# Nanobody mutations against a HicB family protein

The target is a HicB family protein from Bacillota: MISSLMEYNGYHAKVEFDQEDQIFIGLVLGINDSLNFHGESVKELTQSMHDCIDNYFDYCKKIGKEPERDFHKA

The starting nanobody, numbered sequentially like the target, is: EVQLVESGGGLVKPGGSLRLSCAASGFDFRRYVMAWFRQAPGKEREFVSAIFYVRNTHYVDSVKGRFTISRDNAKNSLYLQMNSLRAEDTAVYYCAAGPFFSEDSDAYDYWGQGTLVTVSS

Predicted complex (target, then binder):
């Protein structure tokens, strides 16, 4: 069993492998909003995490919401 | 250039079925969350369903058990199978793509022009 955490811009995500779809799925931890991303490789997954979080900031700005932050340390 | 083109709308009696399609181009389809939204006359656009890759699906409660979202990542196509249609399902249905799942339409970057579904006796 391999468990790993990814980190970007102060956020942490756990990574799981989805056996049925044969992809990696990331879930951002420590916030109430549901931010998920996926990729077929580590490179894709990393880019997807960056895109997901960057777009979350843009979305929050667009709707006038303060982005939630990870309340737990890395 | 990103394009989303919906099709499959039409007039159907209550209890009937329709299958909507959305053809996508201009982006890496399999990396995006794909969603269907609908807008009834005089109402705000509302979330219907979303699909995260292939099997991770979400539905608004009012359509659970009646609607099935699916996608074919090899054909860059999104689908919505609508069964047991009701008059309140009458709306323009929109295909949308975004970087993460949300029921908020403001979270989606790309939109189609919509396809009209009318459910009437």
């Amino acid at each position: 069993m391999i468990s790993s955490l990814m980190e970007y811009n102060g956020y942490h995500a756990k990574v799981e492998f989805d056996q049925e779809d044969q992809i990696f799925i990331g879930l951002v931890l420590g916030i109430n909003d549901s931010l998920n991303f996926h990729g077929e490789s580590v490179k894709e997954l990393t880019q997807s995490m960056h895109d997901c979080i960057d777009n979350y900031f843009d979305y929050c700005k667009k709707i006038g919401k303060e982005p939630e932050r990870d309340f737990h340390k890395a | 250039e990103v394009q989303l083109v919906e099709s499959g709308g039409g007039l159907v009696k209550p209890g009937g079925s329709l299958r909507l399609s959305c053809a996508a181009s201009g982006f890496d389809f399999r990396r995006y969350v794909m969603a269907w939204f609908r807008q009834a006359p005089g109402k705000e656009r509302e979330f219907v369903s979303a699909i995260f890759y292939v099997r991770n699906t979400h539905y608004v409660d009012s359509v659970k058990g009646r609607f099935t979202i699916s996608r074919d990542n090899a054909k860059n196509s999104l689908y919505l199978q609508m069964n047991s249609l009701r008059a309140e399902d009458t709306a323009v249905y929109y295909c949308a793509a975004g970087p993460f799942f949300s029921e908020d339409s403001d979270a989606y970057d790309y939109w189609g022009q919509g396809t009209l579904v009318t459910v009437s006796s």

The structures and binding effects described here may be plausible, but all are computed rather than measured.

## Y53P

The first step puts proline in place of Tyr53 in the nanobody's CDR2, and the variant is predicted to bind more weakly. The tyrosine lies against the target's Asp21, Ile23 and His38. The variant cannot be placed reliably on the target, so its contacts are unknown, though proline's constrained backbone may distort the loop. Tyr53 stays.

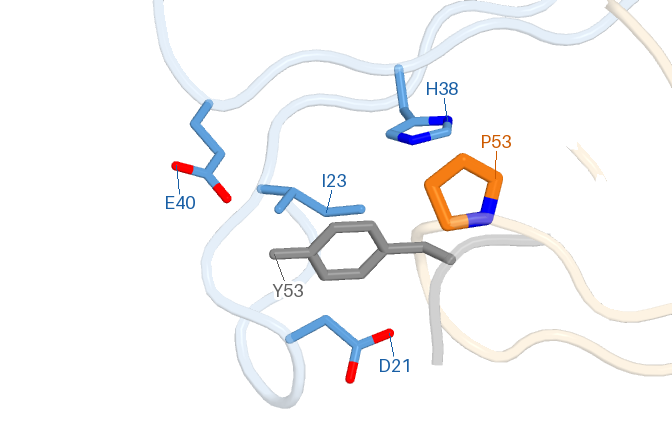
Y53P laid onto the earlier design's pose, with the old side chain gray, the new one orange, and target Asp21, Ile23, His38 and Glu40 blue. Throughout, dashed lines are the polar contacts of just the one model drawn; the text follows the consensus of the predictions, so the two can differ.

## P99A

Replacing Pro99 in CDR3 with alanine is expected to help. Proline rests on Asn55 in a target helix, whereas alanine also reaches Asp51, a turn away. Elsewhere, binder Arg31 picks up target Gln47, binder Tyr53 meets target Glu40, and binder Asp109 hydrogen-bonds to target Asn55. Such scattered gains suggest that removing the ring lets the whole nanobody settle better. P99A is carried forward.

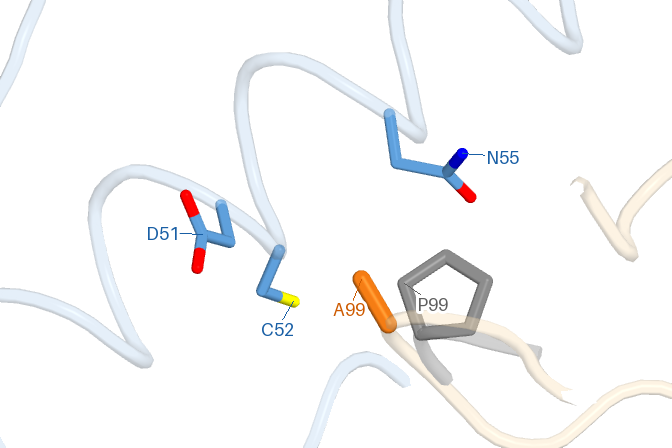
P99A with target Asp51, Cys52 and Asn55.

## D109I

With isoleucine replacing Asp109, late in CDR3, the nanobody is predicted to bind more tightly. The aspartate's hydrogen bond to target Asn55 gives way to simple packing on the same residue. A carboxylate is costly to strip of water, and a neutral amide partner may not repay that cost. D109I joins the best design so far.

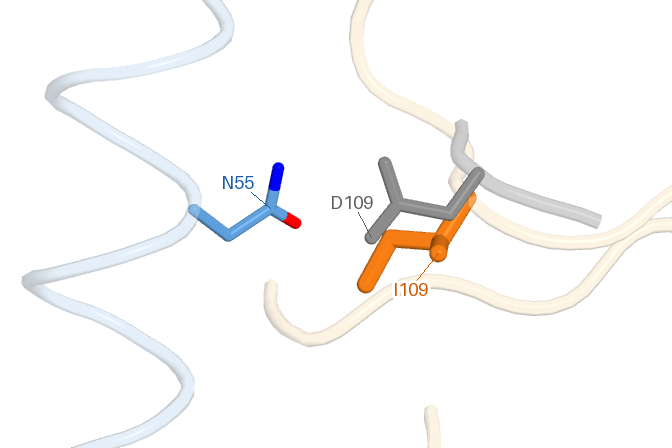
D109I beside target Asn55.

## F52R

Exchanging Phe52 in CDR2 for arginine is expected to help, and the mutation is kept. Phenylalanine covers Asn36 and His38 on a target strand, with a backbone hydrogen bond to His38. Arginine lies along Asn36, Phe37 and His38, hydrogen-bonding to His38 and to both the side chain and backbone of Asn36. Binder Tyr53 loses its contact with His38, but packing combined with hydrogen-bond donors probably suits this polar stretch well enough to compensate.

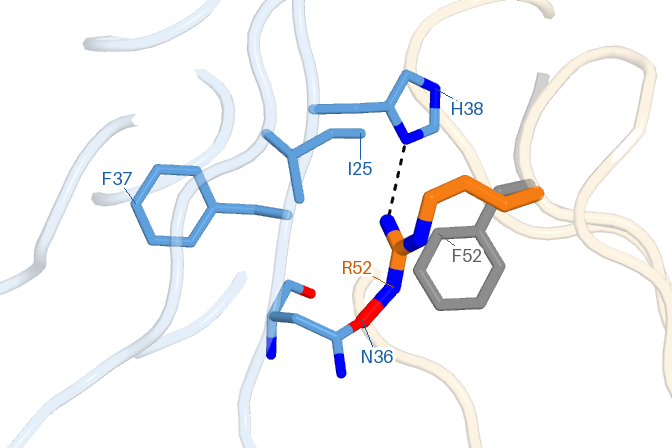
F52R with target Ile25, Asn36, Phe37 and His38.

## D106I

Isoleucine in place of Asp106 in CDR3 leaves predicted binding about the same. Both side chains sit against target Tyr59, Lys62 and Ile63, but only aspartate forms a salt bridge with the lysine. Either that bridge is worth little or nonpolar contact makes up for it. Asp106 is retained.

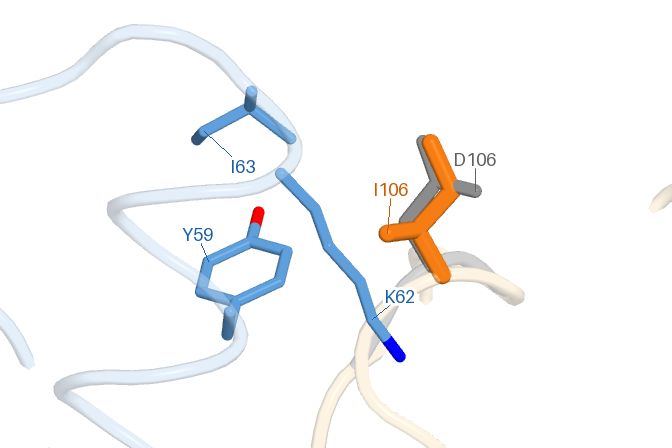
D106I with target Tyr59, Lys62 and Ile63.

## A107N

Changing Ala107 in CDR3 to asparagine is expected to hurt. The new residue still touches target Tyr59, but binder Phe100 comes off that ring, and binder Asp106 no longer rests on target Lys62. The larger, polar side chain seems to displace its neighbours, so alanine stays.

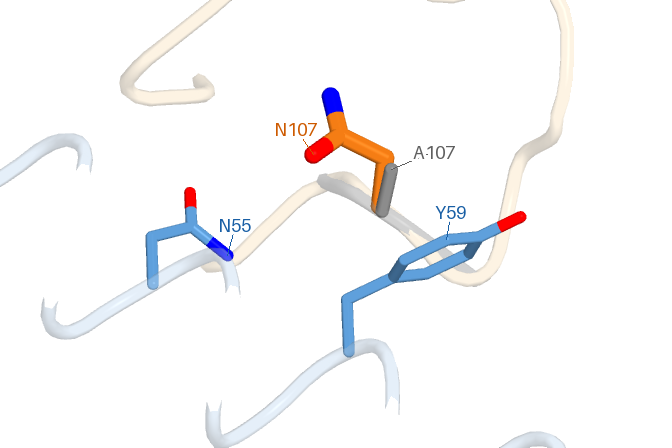
A107N with target Asn55 and Tyr59.

## R55K

Swapping Arg55 in CDR2 for lysine makes no real difference to predicted binding. In the best design so far, arginine only grazes target Glu20 and Asp21. Lysine keeps the positive charge, leans on Glu20 and makes a backbone hydrogen bond to Asp21. Closer contact with this acidic loop apparently earns little, and the mutation is set aside.

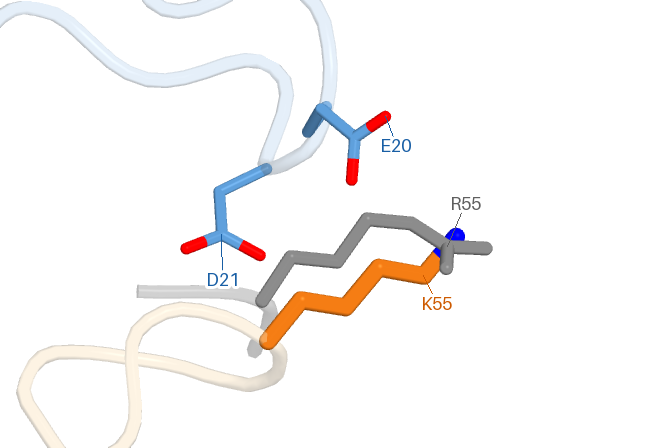
R55K with target Glu20 and Asp21.

## A107W

With tryptophan replacing Ala107, the nanobody is predicted to bind far more weakly. The indole keeps target Tyr59 and reaches Tyr56, and the residue adds a backbone hydrogen bond to Asn55. Around it, however, binder Phe100 trades target Asn55 for Asn36, binder Ala99 leaves target Asp51, and binder Arg52 stops packing against target Asn36. The ring probably makes room for itself at the expense of the wider interface, and it is not kept.

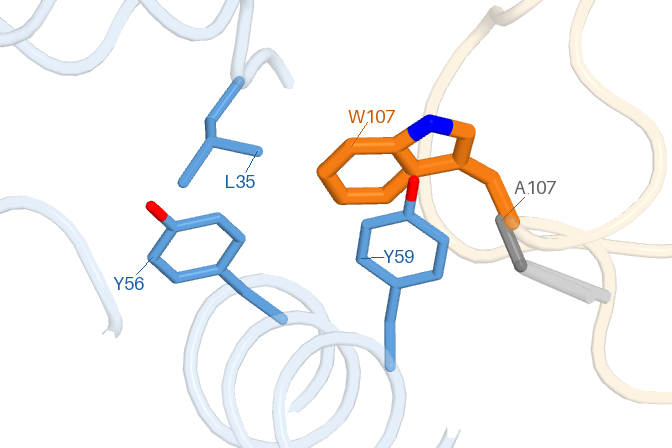
A107W with target Leu35, Tyr56 and Tyr59.

## D104M

Methionine for Asp104 in CDR3 is expected to be neutral. Aspartate both touches and hydrogen-bonds to target Tyr59, while methionine hardly reaches it. That hydrogen bond therefore looks dispensable, although with nothing gained Asp104 remains.

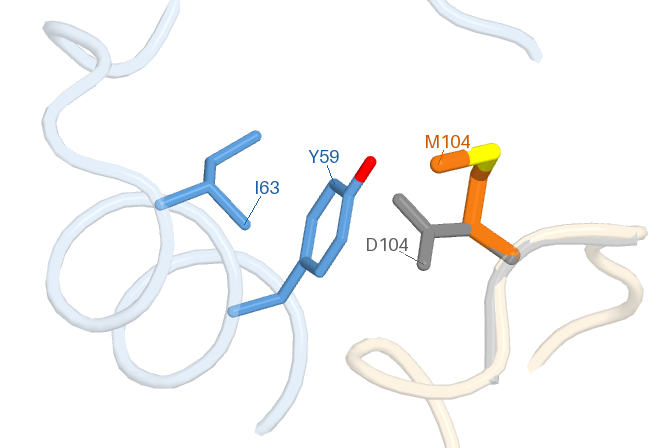
D104M with target Tyr59 and Ile63.

## Y53N

This step shortens Tyr53 to asparagine, and predicted binding is essentially unchanged. The tyrosine's packing and hydrogen bond with target Glu40 disappear, but asparagine stays against target Asp21 and Ile23 and hydrogen-bonds to Asp21. Binder Arg55 also gains a salt bridge to target Glu20. Tyr53 is retained, yet its ring seems optional, which suggests that the earlier penalty came from proline itself.

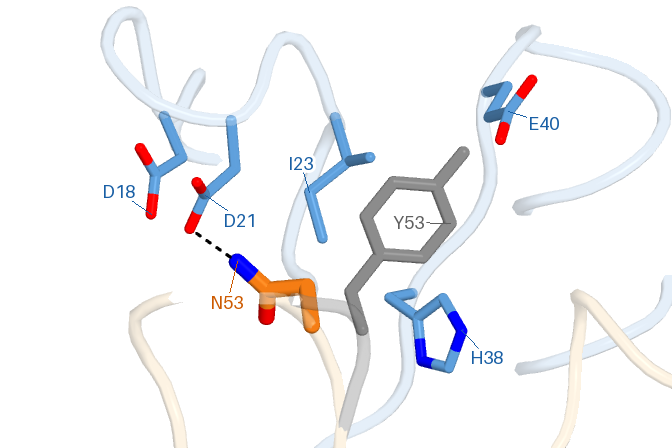
Y53N with target Asp18, Asp21, Ile23, His38 and Glu40.

## A107F

Phenylalanine in place of Ala107 is expected to hurt badly. It still contacts target Tyr59 and adds a backbone hydrogen bond to Asn55, but the binder's Phe100 and Asp104 both lose hold of Tyr59. Asparagine is unfavorable here and both aromatics much more so, which points to a lack of space. Ala107 stays.

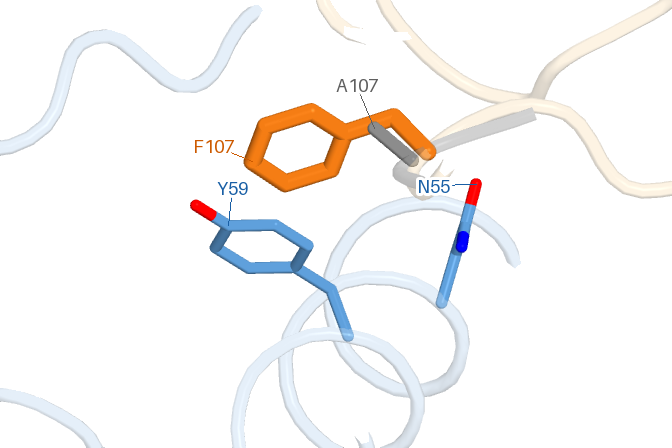
A107F with target Asn55 and Tyr59.

## I109V

Trimming Ile109 to valine has little effect on predicted binding. The shorter side chain only brushes target Asn55, and binder Asp106 loses its packing against target Lys62. The earlier gain at this position may thus owe more to removing aspartate than to the exact fit of isoleucine. The design keeps Ile109.

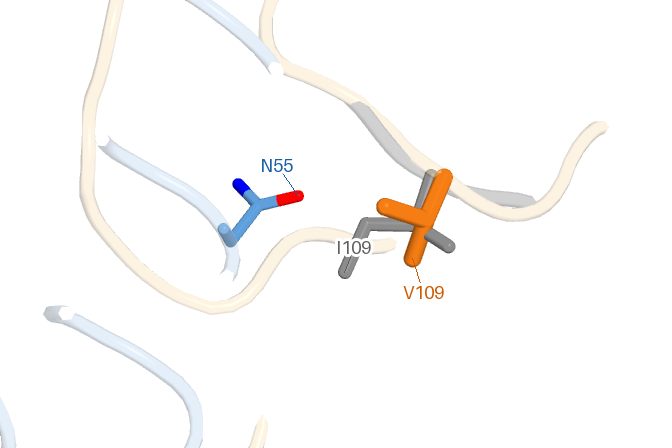
I109V beside target Asn55.

## Y32S

Reducing Tyr32 in CDR1 to serine is expected neither to help nor to hurt. Tyrosine makes only glancing contact with target His38 and Asp51, and serine only with His38. Nearby, binder Arg52 exchanges its packing and side-chain hydrogen bond with His38 for a backbone hydrogen bond, while binder Tyr53 gains target Ile25 and His38. Binder Asp28 also moves away from the like charge of target Glu44. These shifts appear to cancel, and Tyr32 remains.

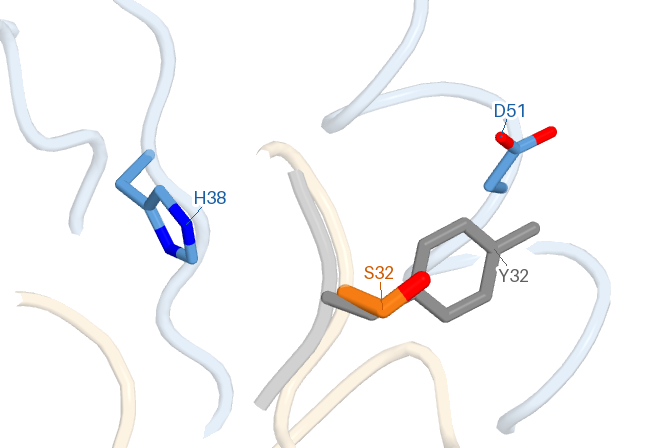
Y32S with target His38 and Asp51.

## R52Y

The variant with tyrosine replacing Arg52 is predicted to bind more weakly. The ring covers target Ile25, Asn36 and His38, with a backbone hydrogen bond to His38, and binder Tyr53 regains that histidine. Gone are arginine's side-chain hydrogen bonds and its contact with target Phe37. Both aromatics tried here trail arginine, supporting the idea that this strand rewards hydrogen bonding beyond simple coverage. Arg52 stays.

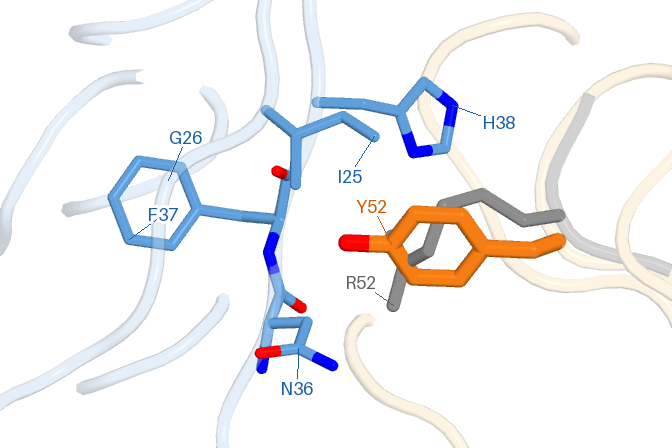
R52Y with target Ile25, Gly26, Asn36, Phe37 and His38.

## G98A

Turning Gly98 in CDR3 into alanine gives a nanobody that is predicted to bind more tightly. Glycine has no consistent contact with the target, and alanine only skims Asn55. Its neighbour Ala99 gains a backbone hydrogen bond to that asparagine, while binder Ile109 slips off it. Direct contact hardly explains the gain; alanine may instead steady the loop by restricting its backbone. G98A enters the best design so far.

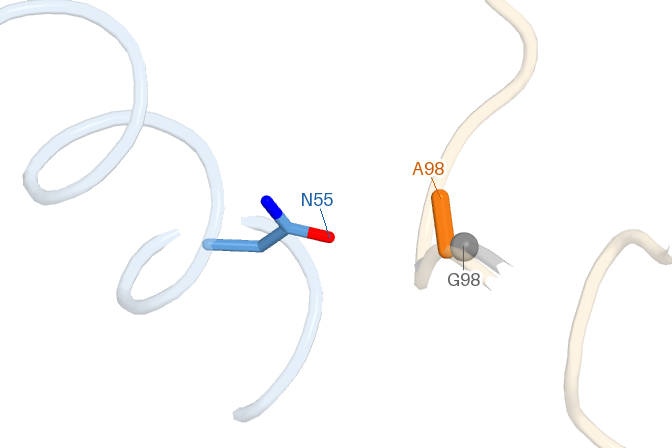
G98A beside target Asn55.

## D104Y

Predicted binding holds level when Asp104 becomes tyrosine. Packing against target Tyr59 survives, but the hydrogen bond does not. As with methionine, losing that bond seems to cost little, and the mutation is not adopted.

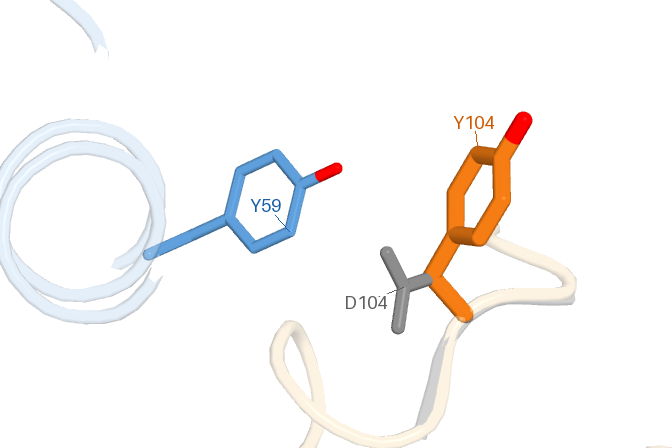
D104Y beside target Tyr59.

## R55Y

Tyrosine in place of Arg55 is expected to make little difference. It preserves the backbone hydrogen bond that arginine now makes to target Asp21 and adds packing against Glu20 and Asp21. Binder Val54 gains its own backbone hydrogen bond to Asp21, while binder Arg52 loses target Phe37. A positive charge seems unnecessary here despite the acidic partners, but Arg55 stays.

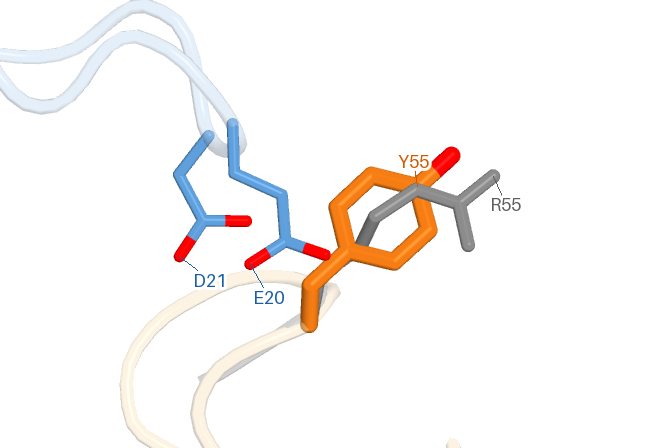
R55Y with target Glu20 and Asp21.

## A98S

With serine replacing Ala98, the nanobody is predicted to bind about as well as before. A faint contact with target Asn55 becomes a hydrogen bond, without evident benefit. This fits the idea that having a small residue other than glycine is what matters. Ala98 is retained.

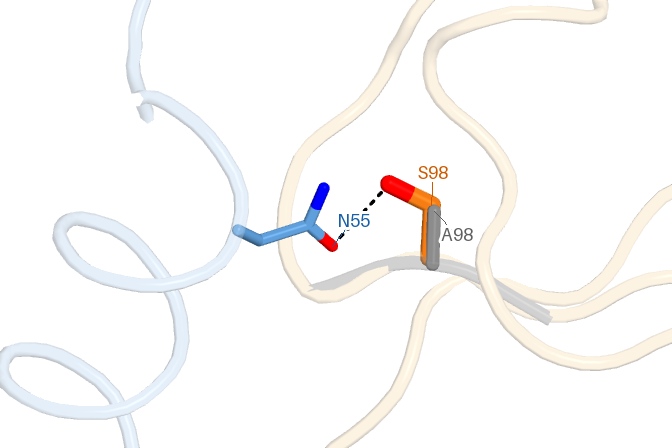
A98S beside target Asn55.

## R55H

Histidine for Arg55 leaves predicted binding much as it was. It keeps the backbone hydrogen bond to target Asp21, adds a side-chain one, and rests against Glu20 and Asp21. Binder Arg52 also gains a backbone hydrogen bond to target His38. The contacts do not explain why these additions bring no advantage, and the mutation is left out.

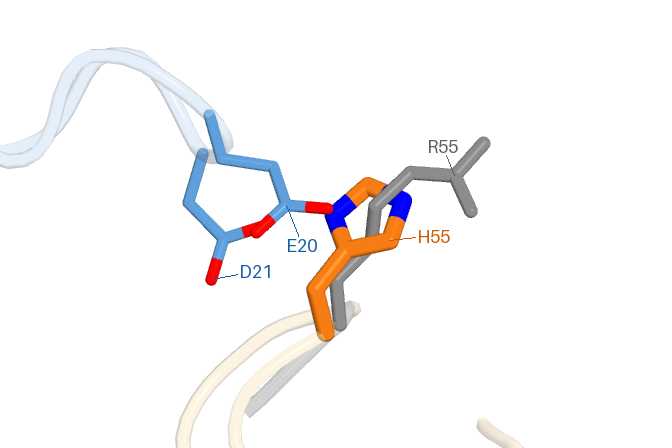
R55H with target Glu20 and Asp21.

## F52R, G98A, P99A and D109I together

The best design overall carries these four mutations and is predicted to bind far more tightly than the start, with a confidently modelled interface. Its sequence is: EVQLVESGGGLVKPGGSLRLSCAASGFDFRRYVMAWFRQAPGKEREFVSAIRYVRNTHYVDSVKGRFTISRDNAKNSLYLQMNSLRAEDTAVYYCAAAAFFSEDSDAYIYWGQGTLVTVSS

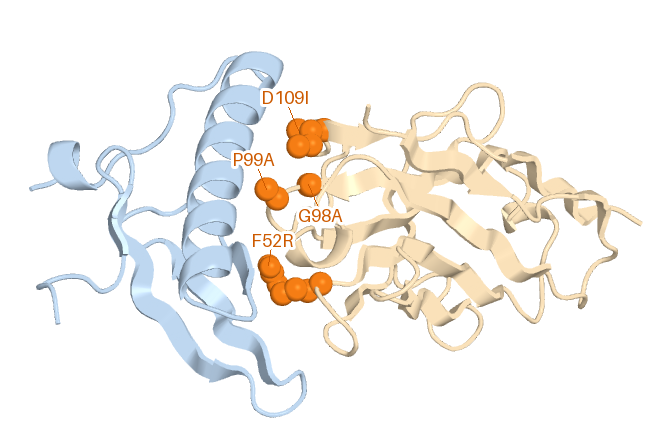
The whole final complex, with the target pale blue, the binder pale orange, and the side chains changed by F52R, G98A, P99A and D109I as orange spheres.

## What this target wants from a binder

The predictions favor a binder that engages both the target's Asn36 to His38 strand and its helical surface from Glu44 to Ile63. At the strand, binder position 52 does best with arginine, which offers length and hydrogen-bond donors, ahead of phenylalanine or tyrosine. In CDR1, Arg30 forms salt bridges with target Glu40 and Glu44, and Arg31 with target Asp51. Positive charge looks well matched there, although no step tests it.

Along the helix, the predictions favor small CDR3 residues around binder Phe100, itself untested, which lies against target Leu35, Cys52, Asn55, Tyr56 and Tyr59. That means alanine or serine rather than glycine at binder position 98, alanine rather than proline at 99, and alanine at 107. Position 109 prefers a nonpolar isoleucine or valine to aspartate.

Binder positions 32, 55, 104 and 106 tolerate the replacements tried, as does 53 with asparagine, and extra contacts there bring no predicted gain. The main things to avoid are proline at 53 and, above all, bulk at 107, where a large side chain appears to make its own contacts by disrupting those of its neighbours.